# Reading Variants of an Antibody Against a Bacterial Nucleotidyltransferase-Domain Protein

The target is the polymerase nucleotidyl transferase domain-containing protein from Bacteria.

Target sequence: MTDRLTIDREALAAFCRSNGIRKLSLFGSALRDDFGPESDVDVLVEFEEGVRPSLLTLAGLEARLRPFFGGRRVDLGRPEDLHPALADRIMRSAERQYERA

Starting antibody, heavy-chain then light-chain variable domain, each numbered sequentially from its own first residue: VH: DVQLQESGPSLVKPSQTLSLTCSVTGDSIAIDSWSWIRKFPGNRLEYMGYVTVFGRTHYNPSLKSRISITRDTSKNQYYLDLNSVTTEDTATYYCANRRRYYWGQGTLVTVSA VL: DIVLTQSPATLSVTPGNSVSLSCRASQSVGSSLHWYQQKSHESPRLLIKYASRRASGIPSRFRGRGRGTRFRLSINSVETEDFGMYFCQQVSERISTFGGGTKLEIK

Modelled complex:
């Protein structure tokens, strides 16, 4: 069976707040039955208004997110990084892990 | 059910660019990650690289600067360009789904003068 | 690069007997190792994912074991359709590597 993620929600929320992240979601392989014990995780982030991170900042966040996902590699991106024709499908299927109140 | 089909020239001259297409049916390439893998004569397999759902690429360091993987999600295709080929690039080239491990049938490309 | 060493290079077996194939990694890959079967003129077929999980449609006579650097694929009561090449693949790194293969042939 595919291993399921166990996520420390309070620690993730604190990480998101300190990095200007408004919403963080999982999608893709992390939501499928074939998700393996060491599969990479596809992560979608929406930043707070006015936050425009560089590619270097995104790569840093990618690395710093690994502890929340059992040390797995993270493929991190924003909604605007998705192909426009399929962004709605991906956004509808995504599973929220954090959202600012 | 996802099906992958490689297409492109079977013969390429040295120093030219090898260009291949993977056509995918049964699901959208925009929601997953897709690879190119090749098998040399003598059965050695080499993972060449992949493209993520965000369109970012990761390449085998042995091919860095020569390899380019791109995609066209409107055609549901992704592509391999390998520059400056030599006879050592003769191989059967496979496209594959990175996360679900489906492979295409493969296409033999010979690099010869 | 993580080097995967498969042994033996060739394994001759009479149908009905059982075999065990080895894959050794130069450094730990955890459970991030897959096994494939490839017959002549066919694409690789996934047998085992993540060391021990049979892929969909794979007969129970195929079993994977291992973790870290040492992995084995067992085939109980080999059938004539099982002859061919077997490869291991590590997926611990973004760019994976493959073993050199084991040829399973009729004795």
């Amino acid at each position: 069976m595919t291993d399921r993620l166990t996520i420390d929600r309070e620690a993730l929320a604190a990480f998101c707040r300190s990095n200007g992240i408004r919403k963080l979601s999982l999608f893709g392989s992390a939501l499928r039955d074939d998700f393996g014990p060491e599969s990479d995780v596809d992560v979608l982030v929406e930043f707070e208004e006015g936050v425009r991170p560089s590619l270097l900042t995104l790569a840093g966040l990618e690395a710093r997110l690994r502890p929340f996902f059992g040390g797995r590699r993270v493929d991190l991106g924003r909604p605007e990084d998705l192909h426009p024709a399929l962004a709605d499908r991906i956004m509808r299927s995504a599973e929220r892990q954090y959202e600012r109140a | 059910d996802v099906q992958l089909q490689e297409s492109g020239p079977s013969l390429v001259k040295p120093s030219q660019t090898l260009s291949l297409t993977c056509s995918v049916t049964g699901d959208s390439i925009a929601i997953d990650s897709w690879s190119w893998i090749r098998k040399f004569p003598g059965n050695r397999l080499e993972y060449m690289g992949y493209v993520t759902v965000f369109g970012r690429t990761h390449y085998n360091p042995s091919l860095k600067s020569r390899i380019s993987i791109t995609r066209d999600t409107s055609k549901n295709q992704y592509y391999l360009d390998l520059n400056s080929v030599t006879t050592e690039d003769t191989a059967t080239y496979y496209c594959a789904n990175r996360r679900r491990y489906y492979w295409g049938q493969g296409t033999l490309v010979t690099v010869s003068a | 690069d993580i080097v995967l060493t498969q042994s033996p290079a060739t394994l001759s077996v009479t149908p009905g007997n059982s075999v065990s194939l080895s894959c050794r990694a130069s450094q730990s890959v955890g459970s991030s190792l897959h096994w494939y079967q490839q017959k002549s003129h066919e694409s690789p077929r996934l047998l085992i994912k993540y060391a021990s999980r049979r892929a969909s449609g794979i007969p129970s006579r195929f079993r994977g074991r291992g973790r870290g650097t040492r992995f084995r694929l067992s085939i109980n009561s080999v059938e004539t359709e099982d002859f061919g090449m077997y490869f291991c693949q590590q997926v611990s790194e973004r760019i994976s590597t493959f073993g050199g293969g084991t040829k399973l042939e009729i004795k």

No laboratory affinity measurements support the outcomes below; they and the structures alike are computed predictions.

## 1. Heavy-chain Arg98→Leu / light-chain Ser32→Val

What happens when two polar CDR3 and CDR1 side chains become greasy? Predicted binding is reduced, and the starting antibody remains the incumbent. Heavy-chain Arg98, in CDR-H3, forms a salt bridge with target Asp40, although target Arg73 sits close by with the same charge. Leu98 makes no lasting contact. In CDR-L1, Ser32 hydrogen-bonds to target Glu38, while Val32 only grazes it. Both losses plausibly matter, since neither new side chain can answer an acidic partner.

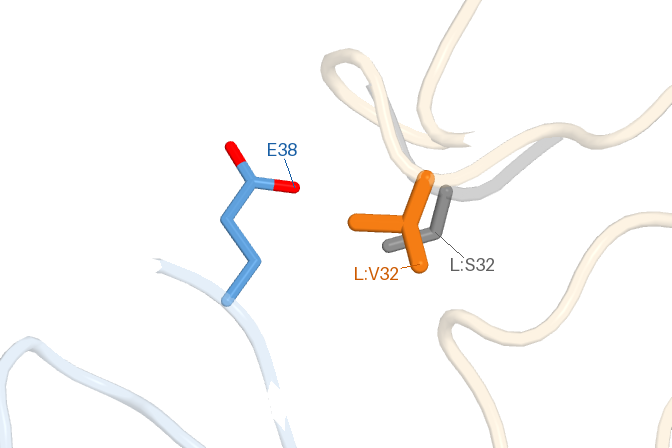
Light-chain Ser32→Val near target Glu38, with the old binder laid onto the new pose: old side chain gray, new one orange, target residue blue. The close-ups each come from a single predicted structure, whose polar contacts are dashed; the text counts only contacts that most of the models share.

## 2. Heavy-chain Val53→Asp / heavy-chain Arg98→Ser / light-chain Arg94→Asn

Can the interface accept a new acid in CDR-H2 while giving up an arginine in each CDR3? Predicted binding is sharply reduced, and the incumbent stays. Val53 packs on target Phe27, and Arg98 pairs with Asp40. Light-chain Arg94 does more: it bridges to target Glu62 and Asp75, packs on Arg73 and hydrogen-bonds to the backbone of Val74. The variant has no reliable modelled pose, so its new contacts can't be read. Removing two positive charges from an acidic neighborhood is a likely part of the problem.

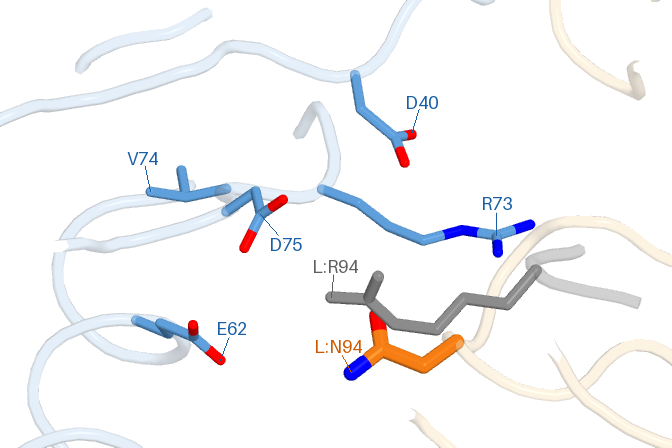
Light-chain Arg94→Asn, with target Asp40, Glu62, Arg73, Val74 and Asp75.

## 3. Heavy-chain Phe54→Lys / heavy-chain Arg56→Ala / light-chain Tyr50→Phe

Does CDR-H2 need its aromatic ring and its arginine? With both replaced, and a hydroxyl removed from CDR-L2, predicted binding is sharply reduced. In the incumbent, which is kept, Phe54 packs against target Phe27, Leu44, Asp75, Leu76, Gly77, Asp81 and Leu82. Arg56 bridges to Asp81 and bonds to the backbone of Leu76. Light-chain Tyr50 packs on Gly36, Pro37 and Glu38 and hydrogen-bonds to Ser39. No trustworthy pose emerges for the variant, but a charged lysine probably fits poorly where a ring lay among nonpolar residues.

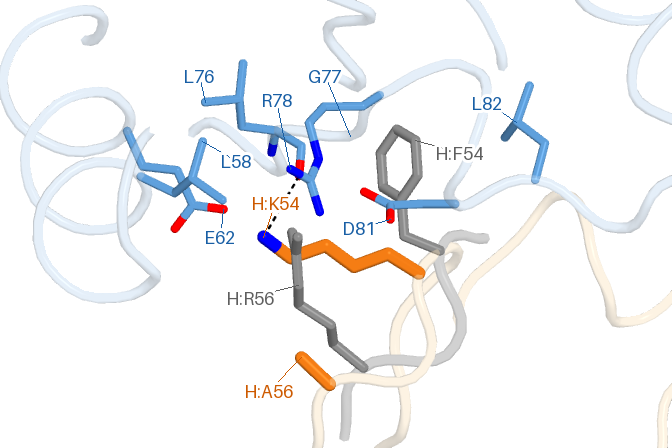
Heavy-chain Phe54→Lys and Arg56→Ala, with target Leu58, Glu62, Leu76, Gly77, Arg78, Asp81 and Leu82.

## 4. Heavy-chain Phe54→Arg / heavy-chain Arg100→Lys / light-chain Arg94→Asn

Would arginine do better than lysine at heavy-chain position 54? In this company, predicted binding is sharply reduced and the incumbent holds. The mutations disturb Phe54's broad packing, Arg94's bridges to Glu62 and Asp75, and CDR-H3 Arg100, which pairs with target Asp34 while lying against Arg32. Lys100 keeps the positive charge, so lost charge there is not an obvious culprit. With no dependable pose, the three effects can't be separated.

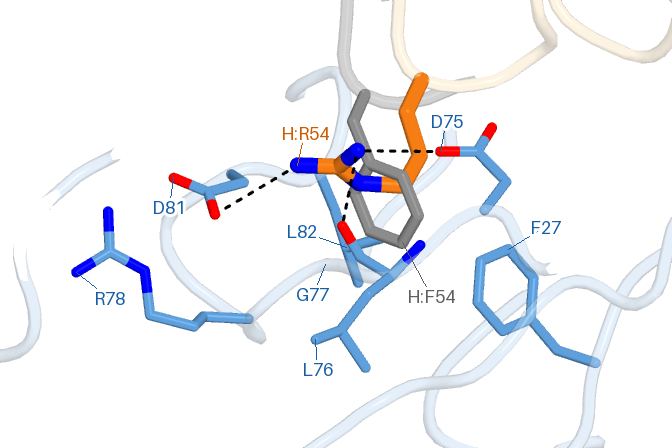
Heavy-chain Phe54→Arg, with target Phe27, Asp75, Leu76, Gly77, Arg78, Asp81 and Leu82.

## 5. Heavy-chain Val53→Asn / heavy-chain Arg100→Trp / light-chain Ser31→Asn

Can a polar residue replace Val53 while CDR-H3 trades charge for a large ring? Predicted binding is sharply reduced, leaving the incumbent in place. Val53's packing on target Phe27 is nonpolar, and Arg100 bridges to Asp34. In CDR-L1, Ser31 offers a backbone hydrogen bond to Glu38. The model gives no usable pose for the replacements. One plausible loss is the Asp34 bridge, because tryptophan carries no positive charge.

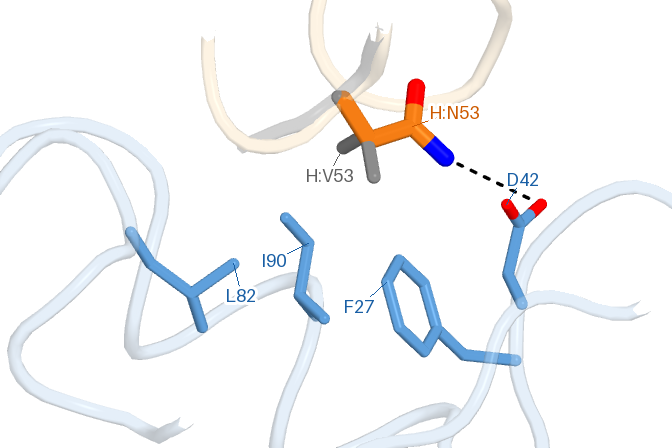
Heavy-chain Val53→Asn, with target Phe27, Asp42, Leu82 and Ile90.

## 6. Heavy-chain His58→Lys / light-chain Val91→Trp

What do a lysine at the end of CDR-H2 and a bulky ring in CDR-L3 bring? Predicted binding is unchanged, so neither mutation is carried forward. Position 58 has no steady target contact before or after. Trp91 keeps the backbone hydrogen bond to target Arg73 and adds packing on it. Elsewhere, heavy-chain Arg98 gains a bridge to Asp75, while light-chain Ser92 loses its backbone bond to Arg73. The gains and the loss may roughly cancel.

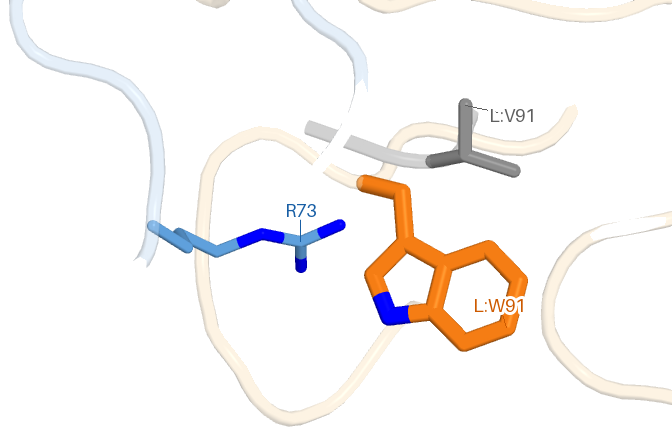
Light-chain Val91→Trp beside target Arg73.

## 7. Heavy-chain Thr52→Asn / light-chain Gly30→Arg

Can two positions at the edge of contact be made to do more? Predicted binding is improved, and this variant becomes the incumbent, carrying both mutations. In CDR-H2, Thr52 just brushes target Asp75, whereas Asn52 packs on it. In CDR-L1, Gly30 scarcely meets Glu38, whereas Arg30 packs on it and forms a salt bridge. Opposite charges make the Arg30 contact easy to rationalize, though the pair is not tested separately.

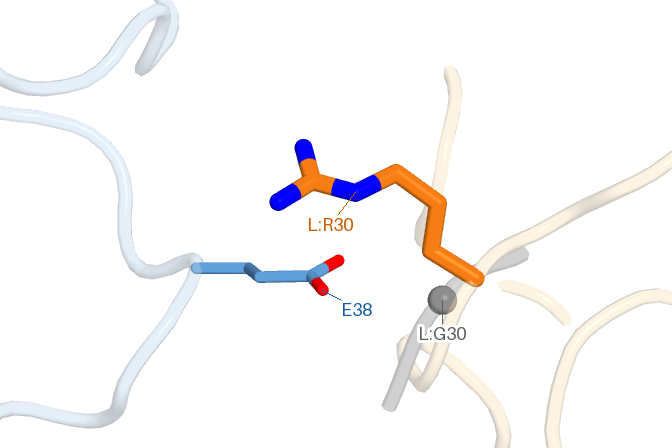
Light-chain Gly30→Arg beside target Glu38.

## 8. Heavy-chain Phe54→Arg / light-chain Arg30→Asn / light-chain Ser32→Tyr

Does Phe54→Arg fare differently on the new incumbent, alongside two CDR-L1 mutations? Predicted binding is sharply reduced, and the incumbent stays. Phe54 still has its wide packing surface, Arg30 its bridge to target Glu38, and Ser32 a hydrogen bond to the same glutamate. The variant's pose is too uncertain to interpret. Asn30 cannot replace a charge pair, and Arg54 again puts charge where a ring packs.

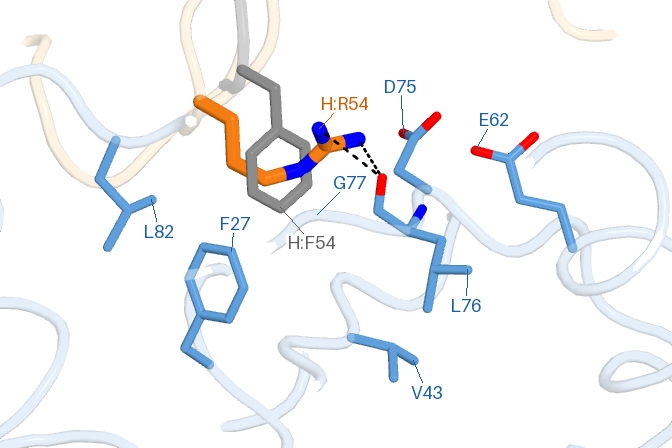
Heavy-chain Phe54→Arg, with target Phe27, Val43, Glu62, Asp75, Leu76, Gly77 and Leu82.

## 9. Heavy-chain Ser28→Pro / light-chain Arg53→Asn / light-chain Val91→Tyr

Is the CDR-L2 arginine needed? Here predicted binding is unchanged, and the incumbent is retained. Arg53 packs on target Pro37 but now lies near Arg4, a like charge; Asn53 has no steady contact. Relief from that repulsion may offset the lost packing. Pro28, in CDR-H1, touches Leu86 as lightly as Ser28 does, and Tyr91 preserves the backbone hydrogen bond to Arg73.

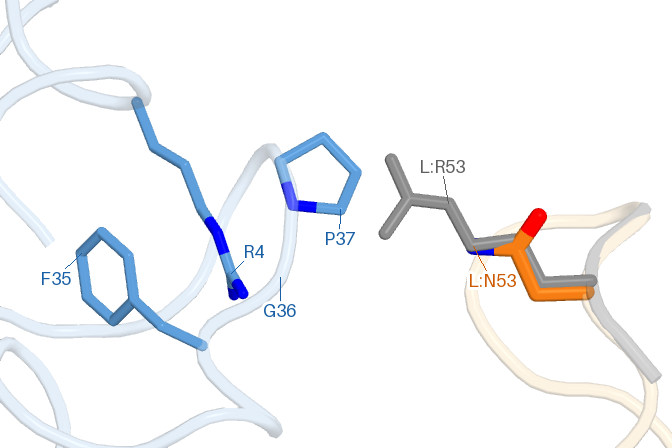
Light-chain Arg53→Asn, with target Arg4, Phe35, Gly36 and Pro37.

## 10. Heavy-chain Phe54→Met / heavy-chain Arg100→Leu / light-chain Ser92→Lys

If position 54 stays nonpolar but loses its ring, does the interface survive? With these companions, predicted binding is sharply reduced, and the incumbent remains. Met54 is hydrophobic but not aromatic. Leu100 cannot maintain Arg100's bridge to target Asp34, and Lys92 introduces positive charge where Ser92's backbone bonds to Arg73. No credible pose shows which change matters most; the lost charge pair is one reasonable suspect.

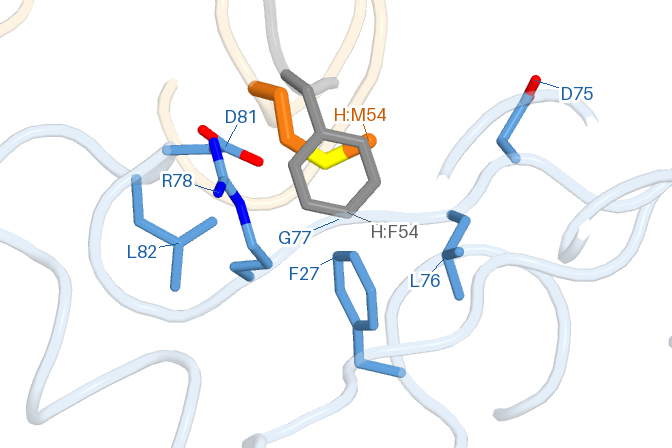
Heavy-chain Phe54→Met, with target Phe27, Asp75, Leu76, Gly77, Arg78, Asp81 and Leu82.

## 11. Heavy-chain Phe54→Asn / heavy-chain Arg98→Phe / heavy-chain Arg99→Thr

How does the heavy chain cope without its CDR-H2 ring and two CDR-H3 arginines? Predicted binding is sharply reduced, so the incumbent is untouched. Arg98 pairs with target Asp40; Arg99 bridges to Asp42 and Asp75 and hydrogen-bonds to Ser29. Neither Phe98 nor Thr99 can form such bridges, a probable contributor alongside the loss of Phe54. The new pose itself is unreliable.

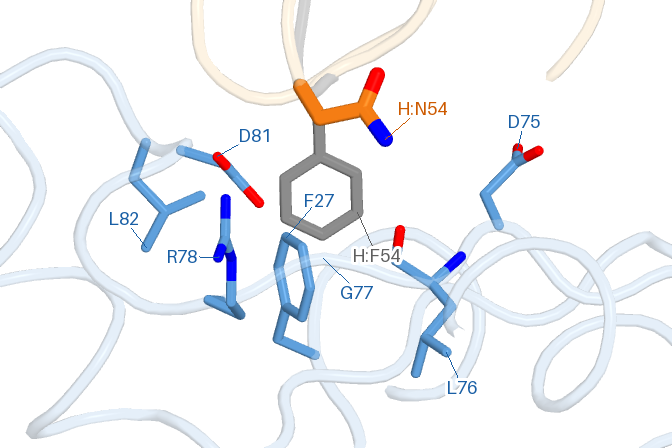
Heavy-chain Phe54→Asn laid onto the earlier design's pose, with target Phe27, Asp75, Leu76, Gly77, Arg78, Asp81 and Leu82.

## 12. Heavy-chain Asp32→Tyr / heavy-chain Val53→Tyr / light-chain Tyr50→Phe

Can extra heavy-chain aromatics make up for a lost CDR-L2 hydroxyl? Predicted binding is sharply reduced, and the incumbent stands. In CDR-H1, Asp32's salt bridge with target Arg32 gives way to a hydrogen bond and packing by Tyr32. Tyr53 keeps Val53's packing on Phe27 and Asp42 and adds contacts with Gly28 and Ser29. Phe50 still packs on Gly36, Pro37 and Glu38 but loses the hydrogen bond to Ser39; Phe54 no longer packs on Asp75. These modest losses don't fully explain so large a drop.

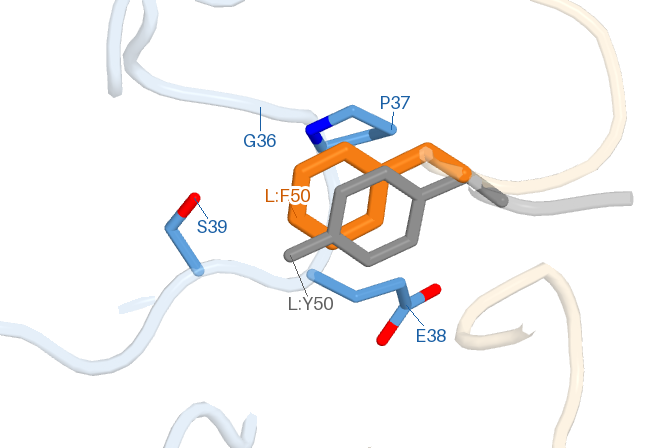
Light-chain Tyr50→Phe, with target Gly36, Pro37, Glu38 and Ser39.

## 13. Heavy-chain Ile31→Ser / light-chain Arg53→Tyr / light-chain Arg94→Ser

What follows when CDR-H1 loses a greasy side chain and the light chain loses two arginines? Predicted binding is reduced, and the incumbent is kept. Ile31 packs on target Ile90, while Ser31 merely brushes Leu86. Tyr53 retains packing on Pro37. Ser94 only skims Arg73, giving up the bridges to Glu62 and Asp75 and the bond to Val74's backbone. That lost charge pairing is the clearest deficit, though the variant doesn't isolate it.

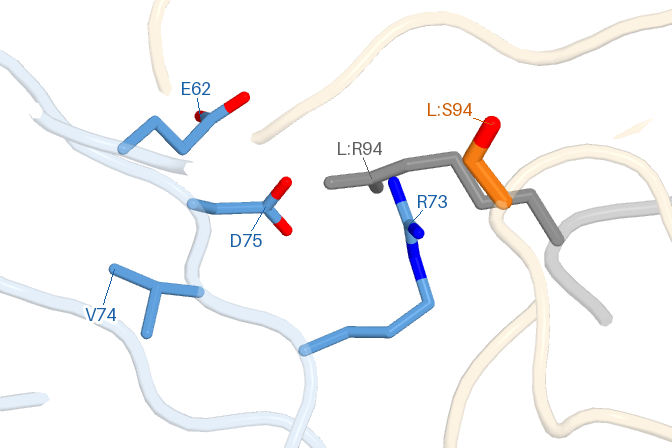
Light-chain Arg94→Ser, with target Glu62, Arg73, Val74 and Asp75.

## 14. Heavy-chain Arg56→Lys / heavy-chain His58→Tyr / light-chain Ser32→Gly

Can CDR-H2 and CDR-L1 change together without harm? Predicted binding is improved, and all three mutations join the incumbent. Yet several contacts weaken: Arg56 bridges to target Glu62 and bonds to Leu76's backbone, while Lys56 just grazes Glu62. Tyr58 lightly touches Glu62 and Asp75, and Gly32 loses Ser32's bond to Glu38. Light-chain Ser31 and Arg30 also lose contacts with Glu38. Heavy-chain Arg99 gains a bridge to Asp40, but the contacts as a whole don't account for the improvement.

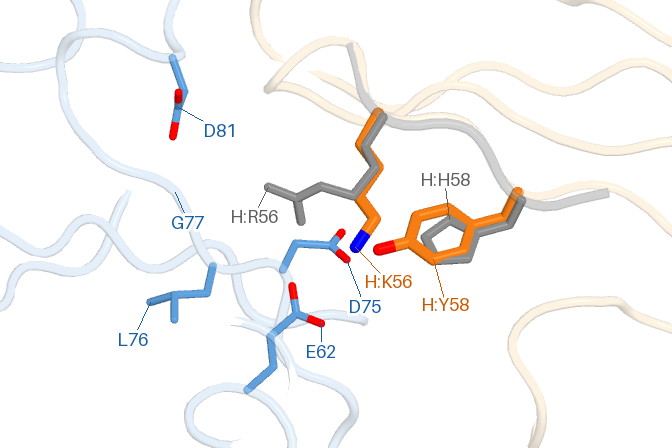
Heavy-chain Arg56→Lys and His58→Tyr, with target Glu62, Asp75, Leu76, Gly77 and Asp81.

## 15. Heavy-chain Ser28→Asp / light-chain Val91→Ile / light-chain Ser92→Tyr

What do larger CDR-L3 side chains and an acid in CDR-H1 add? Predicted binding is improved, and the variant becomes the incumbent with all three mutations. Asp28 touches target Leu86 and Arg89 only lightly, as Ser28 does. Ile91 keeps its backbone hydrogen bond to Arg73 and newly packs on Glu38; Tyr92 also keeps a backbone bond to Arg73. Light-chain Arg30 regains packing on Glu38 and bonds to Gly70's backbone. The fuller light-chain contact may help, but no single mutation earns the credit.

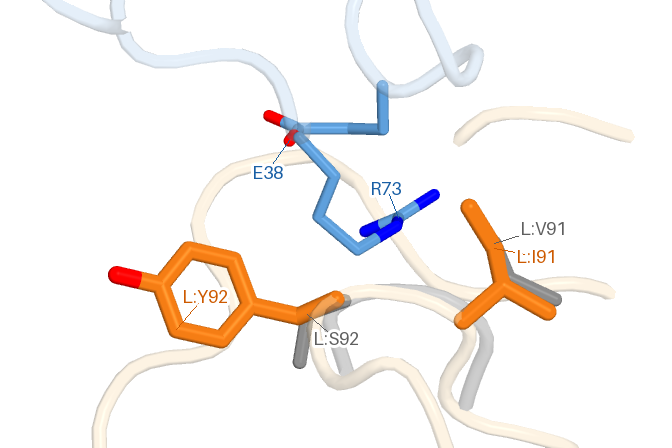
Light-chain Val91→Ile and Ser92→Tyr, with target Glu38 and Arg73.

## 16. Heavy-chain Ile29→Val / heavy-chain Ile31→Gly / light-chain Glu93→Gln

How much does CDR-H1 depend on its isoleucines? Predicted binding is unchanged, and the incumbent keeps its own residues. Position 29 has no steady contact either way. Ile31 packs on target Leu86, while Gly31 barely reaches it; residue 93 stays at the margin of Arg73 as either Glu or Gln. The Ile31 contact may contribute little here, or another change may mask its loss.

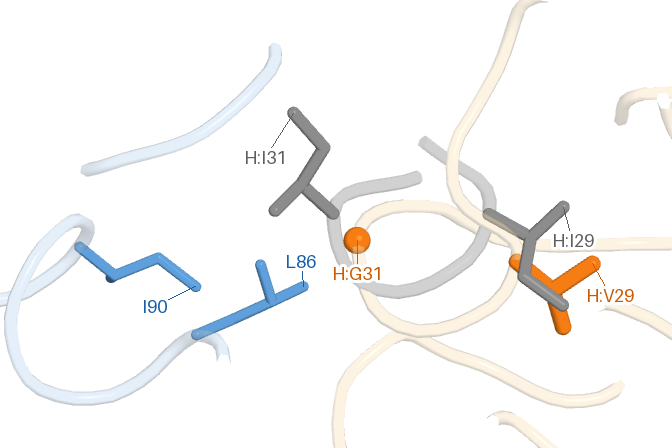
Heavy-chain Ile31→Gly and Ile29→Val, with target Leu86 and Ile90.

## The final design and what this target wants

The best design is the variant from section 15, and its predicted binding is far better than the starting antibody's. It combines heavy-chain Ser28→Asp, Thr52→Asn, Arg56→Lys and His58→Tyr with light-chain Gly30→Arg, Ser32→Gly, Val91→Ile and Ser92→Tyr.

Final antibody, heavy-chain then light-chain: VH: DVQLQESGPSLVKPSQTLSLTCSVTGDDIAIDSWSWIRKFPGNRLEYMGYVNVFGKTYYNPSLKSRISITRDTSKNQYYLDLNSVTTEDTATYYCANRRRYYWGQGTLVTVSA VL: DIVLTQSPATLSVTPGNSVSLSCRASQSVRSGLHWYQQKSHESPRLLIKYASRRASGIPSRFRGRGRGTRFRLSINSVETEDFGMYFCQQIYERISTFGGGTKLEIK

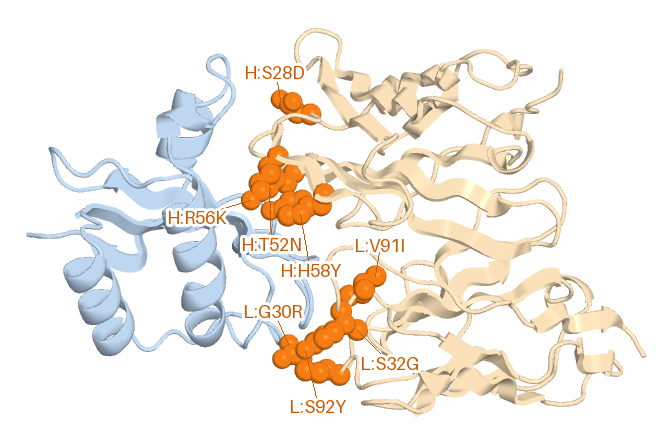
The whole final complex, with the target pale blue, the binder pale orange and the side chains that differ from the start as orange spheres.

The predictions favor a large aromatic at heavy-chain position 54, packed among target Phe27, Leu44, Leu76 and Leu82. Lys, Arg, Met and Asn all appear there in sharply reduced variants, though always with other mutations. Heavy-chain Val53 is also best left alone: Asp, Asn and Tyr each accompany a sharp drop.

Around this core, the target's acids call for positive charge. Heavy-chain Arg98, Arg99 and Arg100 face Asp40, Asp42, Asp75 and Asp34, while light-chain Arg94 serves Glu62 and Asp75. Every variant replacing one of them with an uncharged residue is worse, except that none tests a position alone. Light-chain Arg30 suits Glu38, and Tyr50 looks worth keeping for its packing and its bond to Ser39.

Other positions are more forgiving. Heavy-chain position 56 accepts Lys in an improved variant, whereas Ala appears in a poor one. Light-chain position 91 tolerates Trp, Tyr and Ile; position 32 accepts Gly, but Val and Tyr accompany losses. Light-chain Arg53 and heavy-chain Ile31 can each be replaced without predicted cost in at least one setting. Above all, avoid placing charge at position 54 or stripping arginines from the acidic patches.